# Side-chain changes in a minibinder against a transposase DDE domain

A lone tryptophan sits on a strand in an otherwise largely helical site on the target, a transposase DDE domain protein from Metamycoplasmataceae. Its partner here is a minibinder of 65 residues and three helices. Every structure and outcome below is a computational prediction, and none comes from an assay.

Target sequence: MISSTAYKLYVIAILRCAYPKAVNRDLKFYYETSFMSELFKKIGLSESLLPDFFEKTGRAYSNIHNFMLDRINEFKGRVQIIDGTLKSYNSDEVTFSQWSRKGKVKGSKDFTLLYTCDLYTKEPIYHRPYQGNMLDSTIFEDFLENVPSTGEILVADKGFRTKAITELLEQNKNVKYLLPLKRNTTLIRAEKLDENLAPVKIKDKQLLGSKKQIDGKFFYLFKDLEIAGKESVGNYQKHLKRNTFNIDEFNKNNQFFGVIVFESNVDLSLEDVYTLYDQRWEIEEMFNFYKNILELSKTRVHSEMKVYTTEFINYLSLIIATKVKNNLIRLNLHQNYSFRQIIEYLRSYKVEVINDTEWKKRKVLKYVQGLAELLEI

Starting binder: MSEIDKLKTSEERYDYAKKAINSGGPEELRDAVELVFLRLFPENALPLGFKLLFKILGGERKWKN

Co-folded model of the target and the binder:
Amino acid sequence: MISSTAYKLYVIAILRCAYPKAVNRDLKFYYETSFMSELFKKIGLSESLLPDFFEKTGRAYSNIHNFMLDRINEFKGRVQIIDGTLKSYNSDEVTFSQWSRKGKVKGSKDFTLLYTCDLYTKEPIYHRPYQGNMLDSTIFEDFLENVPSTGEILVADKGFRTKAITELLEQNKNVKYLLPLKRNTTLIRAEKLDENLAPVKIKDKQLLGSKKQIDGKFFYLFKDLEIAGKESVGNYQKHLKRNTFNIDEFNKNNQFFGVIVFESNVDLSLEDVYTLYDQRWEIEEMFNFYKNILELSKTRVHSEMKVYTTEFINYLSLIIATKVKNNLIRLNLHQNYSFRQIIEYLRSYKVEVINDTEWKKRKVLKYVQGLAELLEI
Amino acid sequence: MSEIDKLKTSEERYDYAKKAINSGGPEELRDAVELVFLRLFPENALPLGFKLLFKILGGERKWKN
């Protein structure tokens, strides 16, 4: 749990949601010109105070980490998507001390932001910034060392699947996972994964699949008949153009067209595996929301500790904004109102402070008042 | 251990947040921000998040001379 600084972090995170174009030097202005200053009095947000606050907050990283451990526990037993995204800071290069002592990694303006998010709510659960030139396997090893498993299933993209990450999972058998494999014809043939295919009932998909347990792991093979046809045509055309077409090689390859294989240590139905994987792209929507709707990529920082604070505030802002977005979806308002429109309307719906405990709503335009009623303000 | 860590059920979290938003001071509003936005919060609590944002963002800075 974050200590006595929590209210300041909450204020900054909310302001970043409400004013996505704001940079750090604008925070005092937006705090003082909104109700934040009436509700959360004496928050020091001046440009002269923020650098020290950011540095000190980042130096107390254990508090940031403990906040995220509490969220992991609250989301225990759920499905989480894990992935990274690159972010470029518009600032000088920053070196992370944990990695630079080995003399192999120098400063970078690019960072990898590792995130996990809940598959169903899309809410971020865990985050951590790393230098952008770090290997995915090093990042994943750090994740496994610092984040205990609480029964959740980690779903990742095949770009996350490497030999090094596979070895880490073998060393950490308590971690539940679902990973796509690179198409491996040797494995498919040796273990006969493409035998006894049966229909998989997924809406608007033409799938065959099989499931096989091998050495305590489960392998799930799917053949997408539409994709298989497209790959077959592409292969045919490529080799005719090159004058390298061979019918025996074509027939040999044809058995693997449209095939995707998953590895897991969890026993699931074929329908569940495909459904979990098909929803995996949702973390890319979260990254897009982070970068393009909340505009959180525009932050400038100059030190490791300030990067930790900045990205924690961005993580908090993303949680808040995702909950707002989810509430719009549940009210069935998301098709009529964008996130930004709702925030702008909430900012325009003014109250007058009468005394410390009493507020009076001011008159607003009829359109805005109608929205306030739909939101039950 | 904070007050909100003692809230074990969805009903307790909802009731605390509603009271904090409707009649709380700065400390209770801070707790409401953490509870409603930053924790796993009851799905049936749709209006509390917007009401909290309205309290925080909506309003006119009163000038007094």

Each mutant is made from, and compared with, the best design so far, called the parent sequence.

## R39W

What happens when tryptophan replaces R39 in the binder's second helix?

The mutant scores below the parent sequence, which is kept. R39 only grazes target M1, R71, E74 and K323. The mutant cannot be placed reliably on the target, and those faint contacts do not explain the loss.

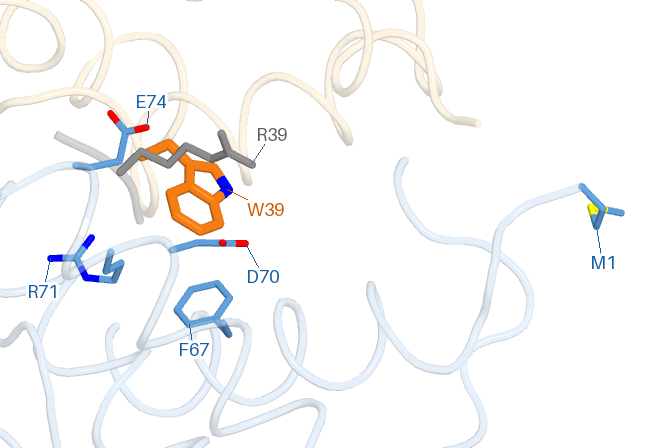
R39W near target M1, R71 and E74, with the old side chain gray, the new one orange and target residues blue. The close-ups each come from a single predicted structure, whose polar contacts are dashed; only those that persist from model to model count as bonds in the text.

## L46S

How does serine fare in place of L46 in the binder's third helix?

The change is predicted to weaken binding and is dropped. L46 rests against target N327, whereas the mutant has no dependable bound structure. Serine is probably too short and polar to supply the surface that leucine offers.

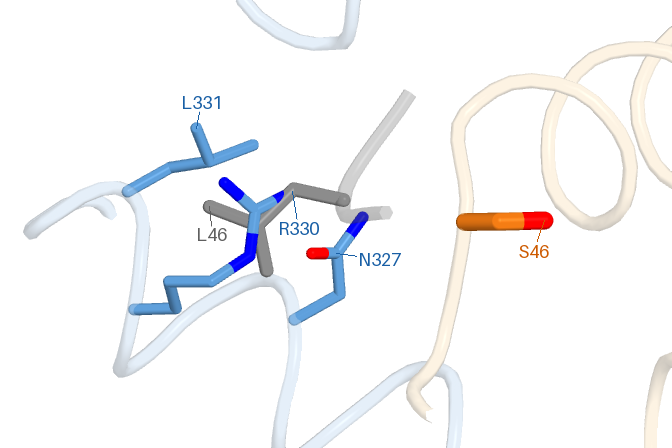
L46S beside target N327, R330 and L331.

## R39I

What does isoleucine do at binder position 39?

It also scores below the parent sequence, so R39 stays. Again, no trustworthy placement emerges. With both an aromatic and a branched hydrophobe disfavored, arginine's charge or polarity may matter more than its light contacts suggest.

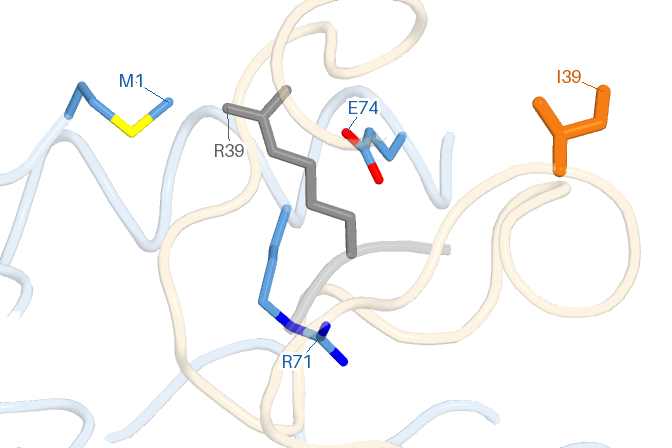
R39I laid onto the parent's pose, near target M1, R71 and E74.

## F54D

What follows when F54, in the binder's third helix, becomes aspartate?

Predicted binding weakens, and the change is set aside. The phenylalanine ring lies against target Y349 and I377, while the aspartate's contacts remain uncertain. A plausible cost is the placing of a negative charge among largely nonpolar neighbors.

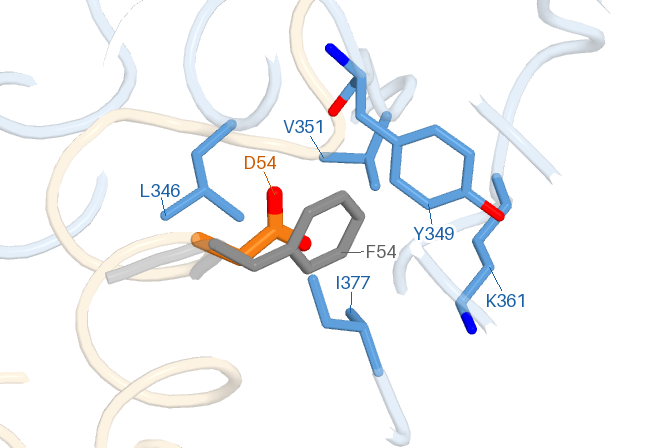
F54D laid onto the parent's pose, among target L346, Y349, V351, K361 and I377.

## E43I + G59M

How does the binder respond to isoleucine early in its third helix and methionine in the loop after it?

The pair scores below the parent sequence, and neither change is kept. Binder E43 has no consistent partner at this stage, and G59 only brushes target F35, Y349 and V351. Without a reliable structure for the mutant, or either change tested alone, the cause stays open.

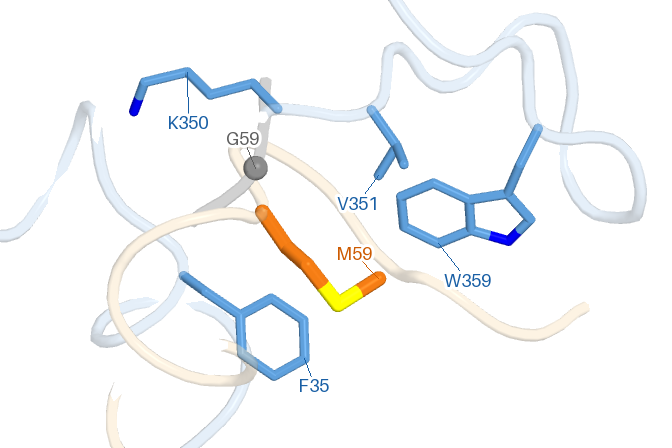
G59M near target F35, K350, V351 and W359.

## G49V

What is the effect of valine in place of G49 in the binder's third helix?

The modelled interface improves greatly, and this mutant becomes the parent sequence. Glycine makes no lasting contact, but valine settles against target K323 and V324. It probably fills empty space beside the target valine and the lysine's hydrocarbon stem, and replacing a flexible glycine may also steady the helix. Elsewhere, binder E34 trades packing on target Y10 for I2, and binder R13 loses its salt bridge to target E74.

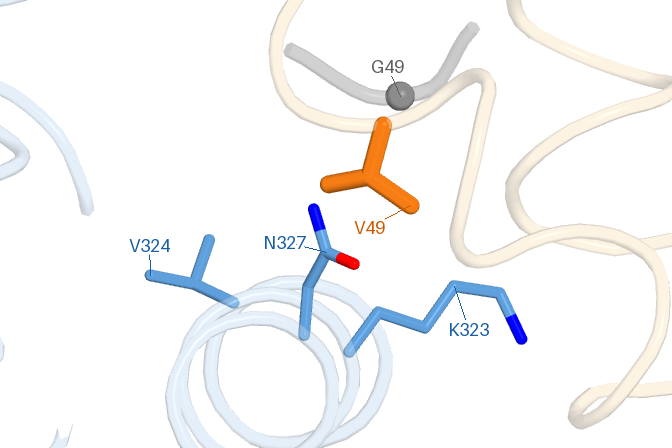
G49V beside target K323, V324 and N327.

## I56E

How does glutamate compare with I56, late in the binder's third helix?

It is predicted to weaken binding sharply, so I56 remains. Isoleucine nestles against target I14, M36 and L39, and the mutant yields no credible pose. This greasy patch likely offers a carboxylate nothing in return for the water it would have to shed.

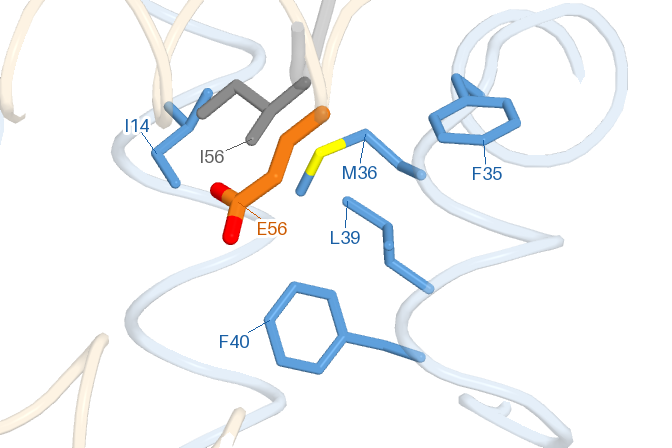
I56E among target I14, F35, M36, L39 and F40.

## F54H

What does histidine make of binder position 54?

The mutant scores above the parent sequence and replaces it. Histidine keeps the phenylalanine's contacts with target L346, Y349 and I377, reaches V351 and K361, and hydrogen-bonds to the backbone of Y349. Unlike aspartate, it can donate a hydrogen bond while uncharged, which may be why it suits this spot. The salt bridge from binder R13 to target E74 also returns, and binder P26 and L57 meet target D356 and I343, respectively.

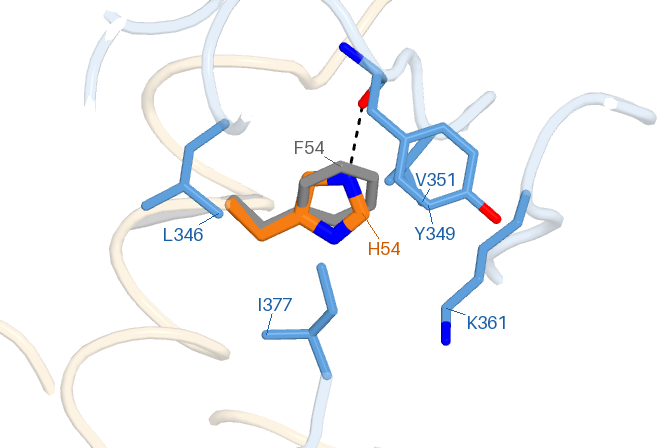
F54H with target L346, Y349, V351, K361 and I377.

## H54N

And if that histidine becomes asparagine?

Predicted binding is essentially unchanged, and the parent sequence keeps H54. Asparagine retains packing only on target I377, but hydrogen-bonds to the backbones of both L346 and Y349. Nearby, binder F50 gains target L346, while binder L57 leaves target I343 and binder G58 loses its backbone bond to L346. Hydrogen bonding from a neutral side chain appears to make up for the missing ring, something the similarly sized aspartate did not manage in the starting binder.

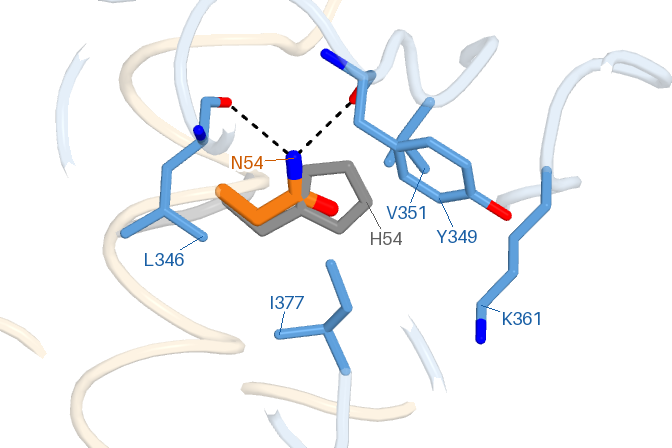
H54N with target L346, Y349, V351, K361 and I377.

## S10Q + L38F

What comes of pairing glutamine in the binder's first helix with phenylalanine in its second?

Together they are predicted to strengthen binding, and both enter the parent sequence. Binder L38 touches target Y10, F67 and I319. F38 keeps these, along with a backbone hydrogen bond to target R71, and extends to L316 and I320. Binder Q10 just skims target E74, where serine had no stable contact. At target K323, binder A45 gains a contact and binder F37 exchanges packing for a backbone hydrogen bond. Better filling of a hydrophobic pocket is a reasonable guess, but neither change is tested alone.

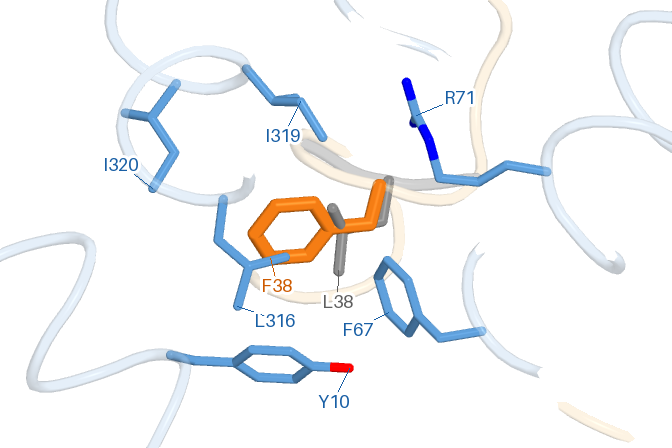
L38F among target Y10, F67, R71, L316, I319 and I320.

## R30F + G59L

Where do phenylalanine in the binder's second helix and leucine in its trailing loop leave the design?

The modelled interface deteriorates markedly, and both changes are discarded. Binder R30 lies along target Y7, L39 and F40 and hydrogen-bonds to the L39 backbone. F30 touches Y7, V11 and F40, but its ring cannot make that bond. Binder L59 grazes only target F35, whereas glycine also brushes V351 and W359.

Binder S2, L29 and V33 gain contacts, but P26 leaves target D356, and binder F37 and F38 lose their backbone bonds to target K323 and R71. The lost hydrogen bonds may outweigh the new packing, though the blame cannot be divided between the changes.

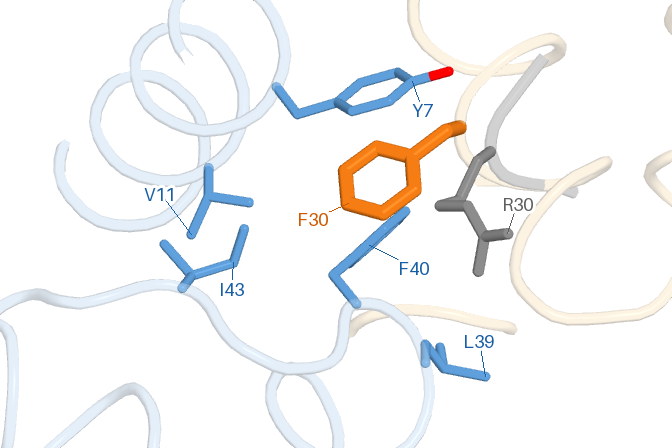
R30F near target Y7, V11, L39 and F40.

## L40F + F50I

What results when the binder gains a ring at loop position 40 and gives one up at position 50 in the third helix?

This mutant scores below the parent sequence and is not carried forward. Position 40 stays peripheral, glancing off target F75 before and K323 after. Binder F50 sits among target V324, N327, L328, L331, I342 and L375. Isoleucine gives up L328, L331 and I342 for L346 and I377. Binder L57 gains target L346, but binder V49 loses target V324, and the links from binder F37 and A45 to target K323 disappear. The pocket may prefer the larger ring, although L40F could contribute.

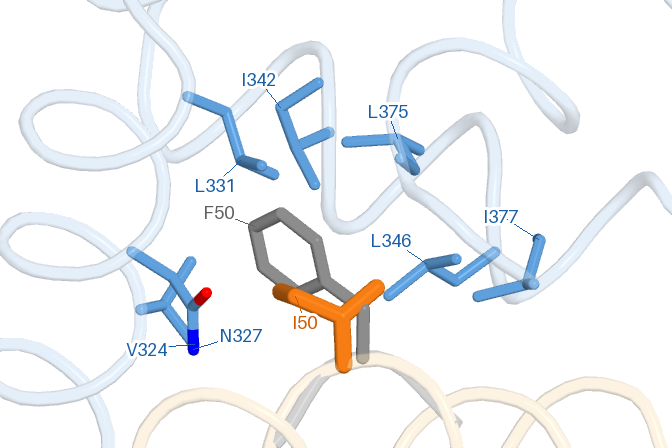
F50I among target V324, N327, L331, I342, L346, L375 and I377.

## V49Y + H54Y

How do tyrosines at positions 49 and 54 of the binder's third helix perform?

They are predicted to weaken binding, so the parent sequence stands. Y49 keeps the valine's contacts with target K323 and V324 and adds both packing and a hydrogen bond at I320. Y54 loses target K361 and the histidine's bond to the Y349 backbone. Binder E34 and L57 gain interactions, but binder F38, A45 and G58 lose theirs with target I320, K323 and L346, respectively. Crowding by Y49 or the missing bond at position 54 could each be responsible.

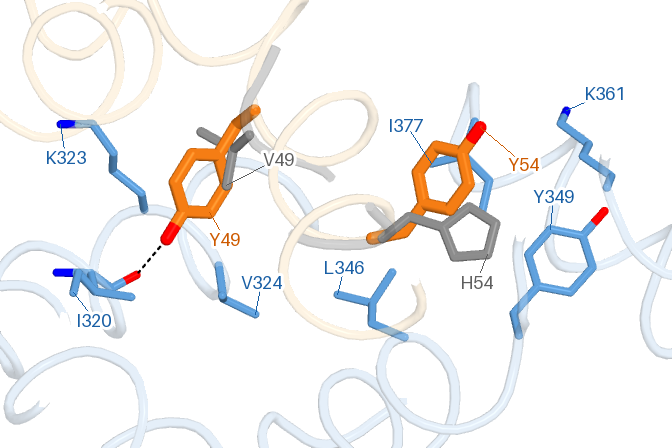
V49Y + H54Y with target I320, K323, V324, L346, Y349, K361 and I377.

## G49V + F54H + S10Q + L38F

The best design carries these four changes and scores far above the starting binder, with a confidently predicted interface.

Final binder: MSEIDKLKTQEERYDYAKKAINSGGPEELRDAVELVFFRLFPENALPLVFKLLHKILGGERKWKN

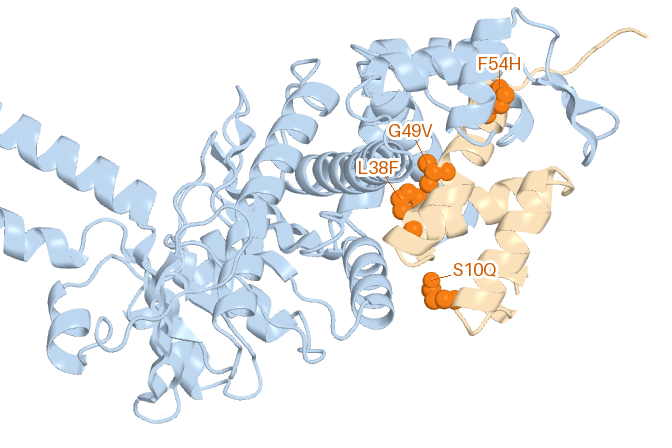
The final complex, with the target pale blue, the binder pale orange and the side chains that differ from the start as orange spheres.

The predictions favor a hydrophobic face built from the binder's second and third helices. It includes a compact valine at 49 against target K323 and V324, leucine at 46 by target N327, and isoleucine at 56 on target I14 and M36. Phenylalanines at binder positions 38 and 50 also appear favored, though that evidence comes from paired changes.

Polar groups have their places too. The models prefer histidine or asparagine at binder position 54, hydrogen-bonding to the backbone of target Y349, and, less certainly, arginine at 30, bonding to the backbone of target L39. They disfavor acidic side chains at binder positions 54 and 56, serine at 46, glycine at 49, hydrophobic replacements for R39, and tyrosines at 49 and 54 together.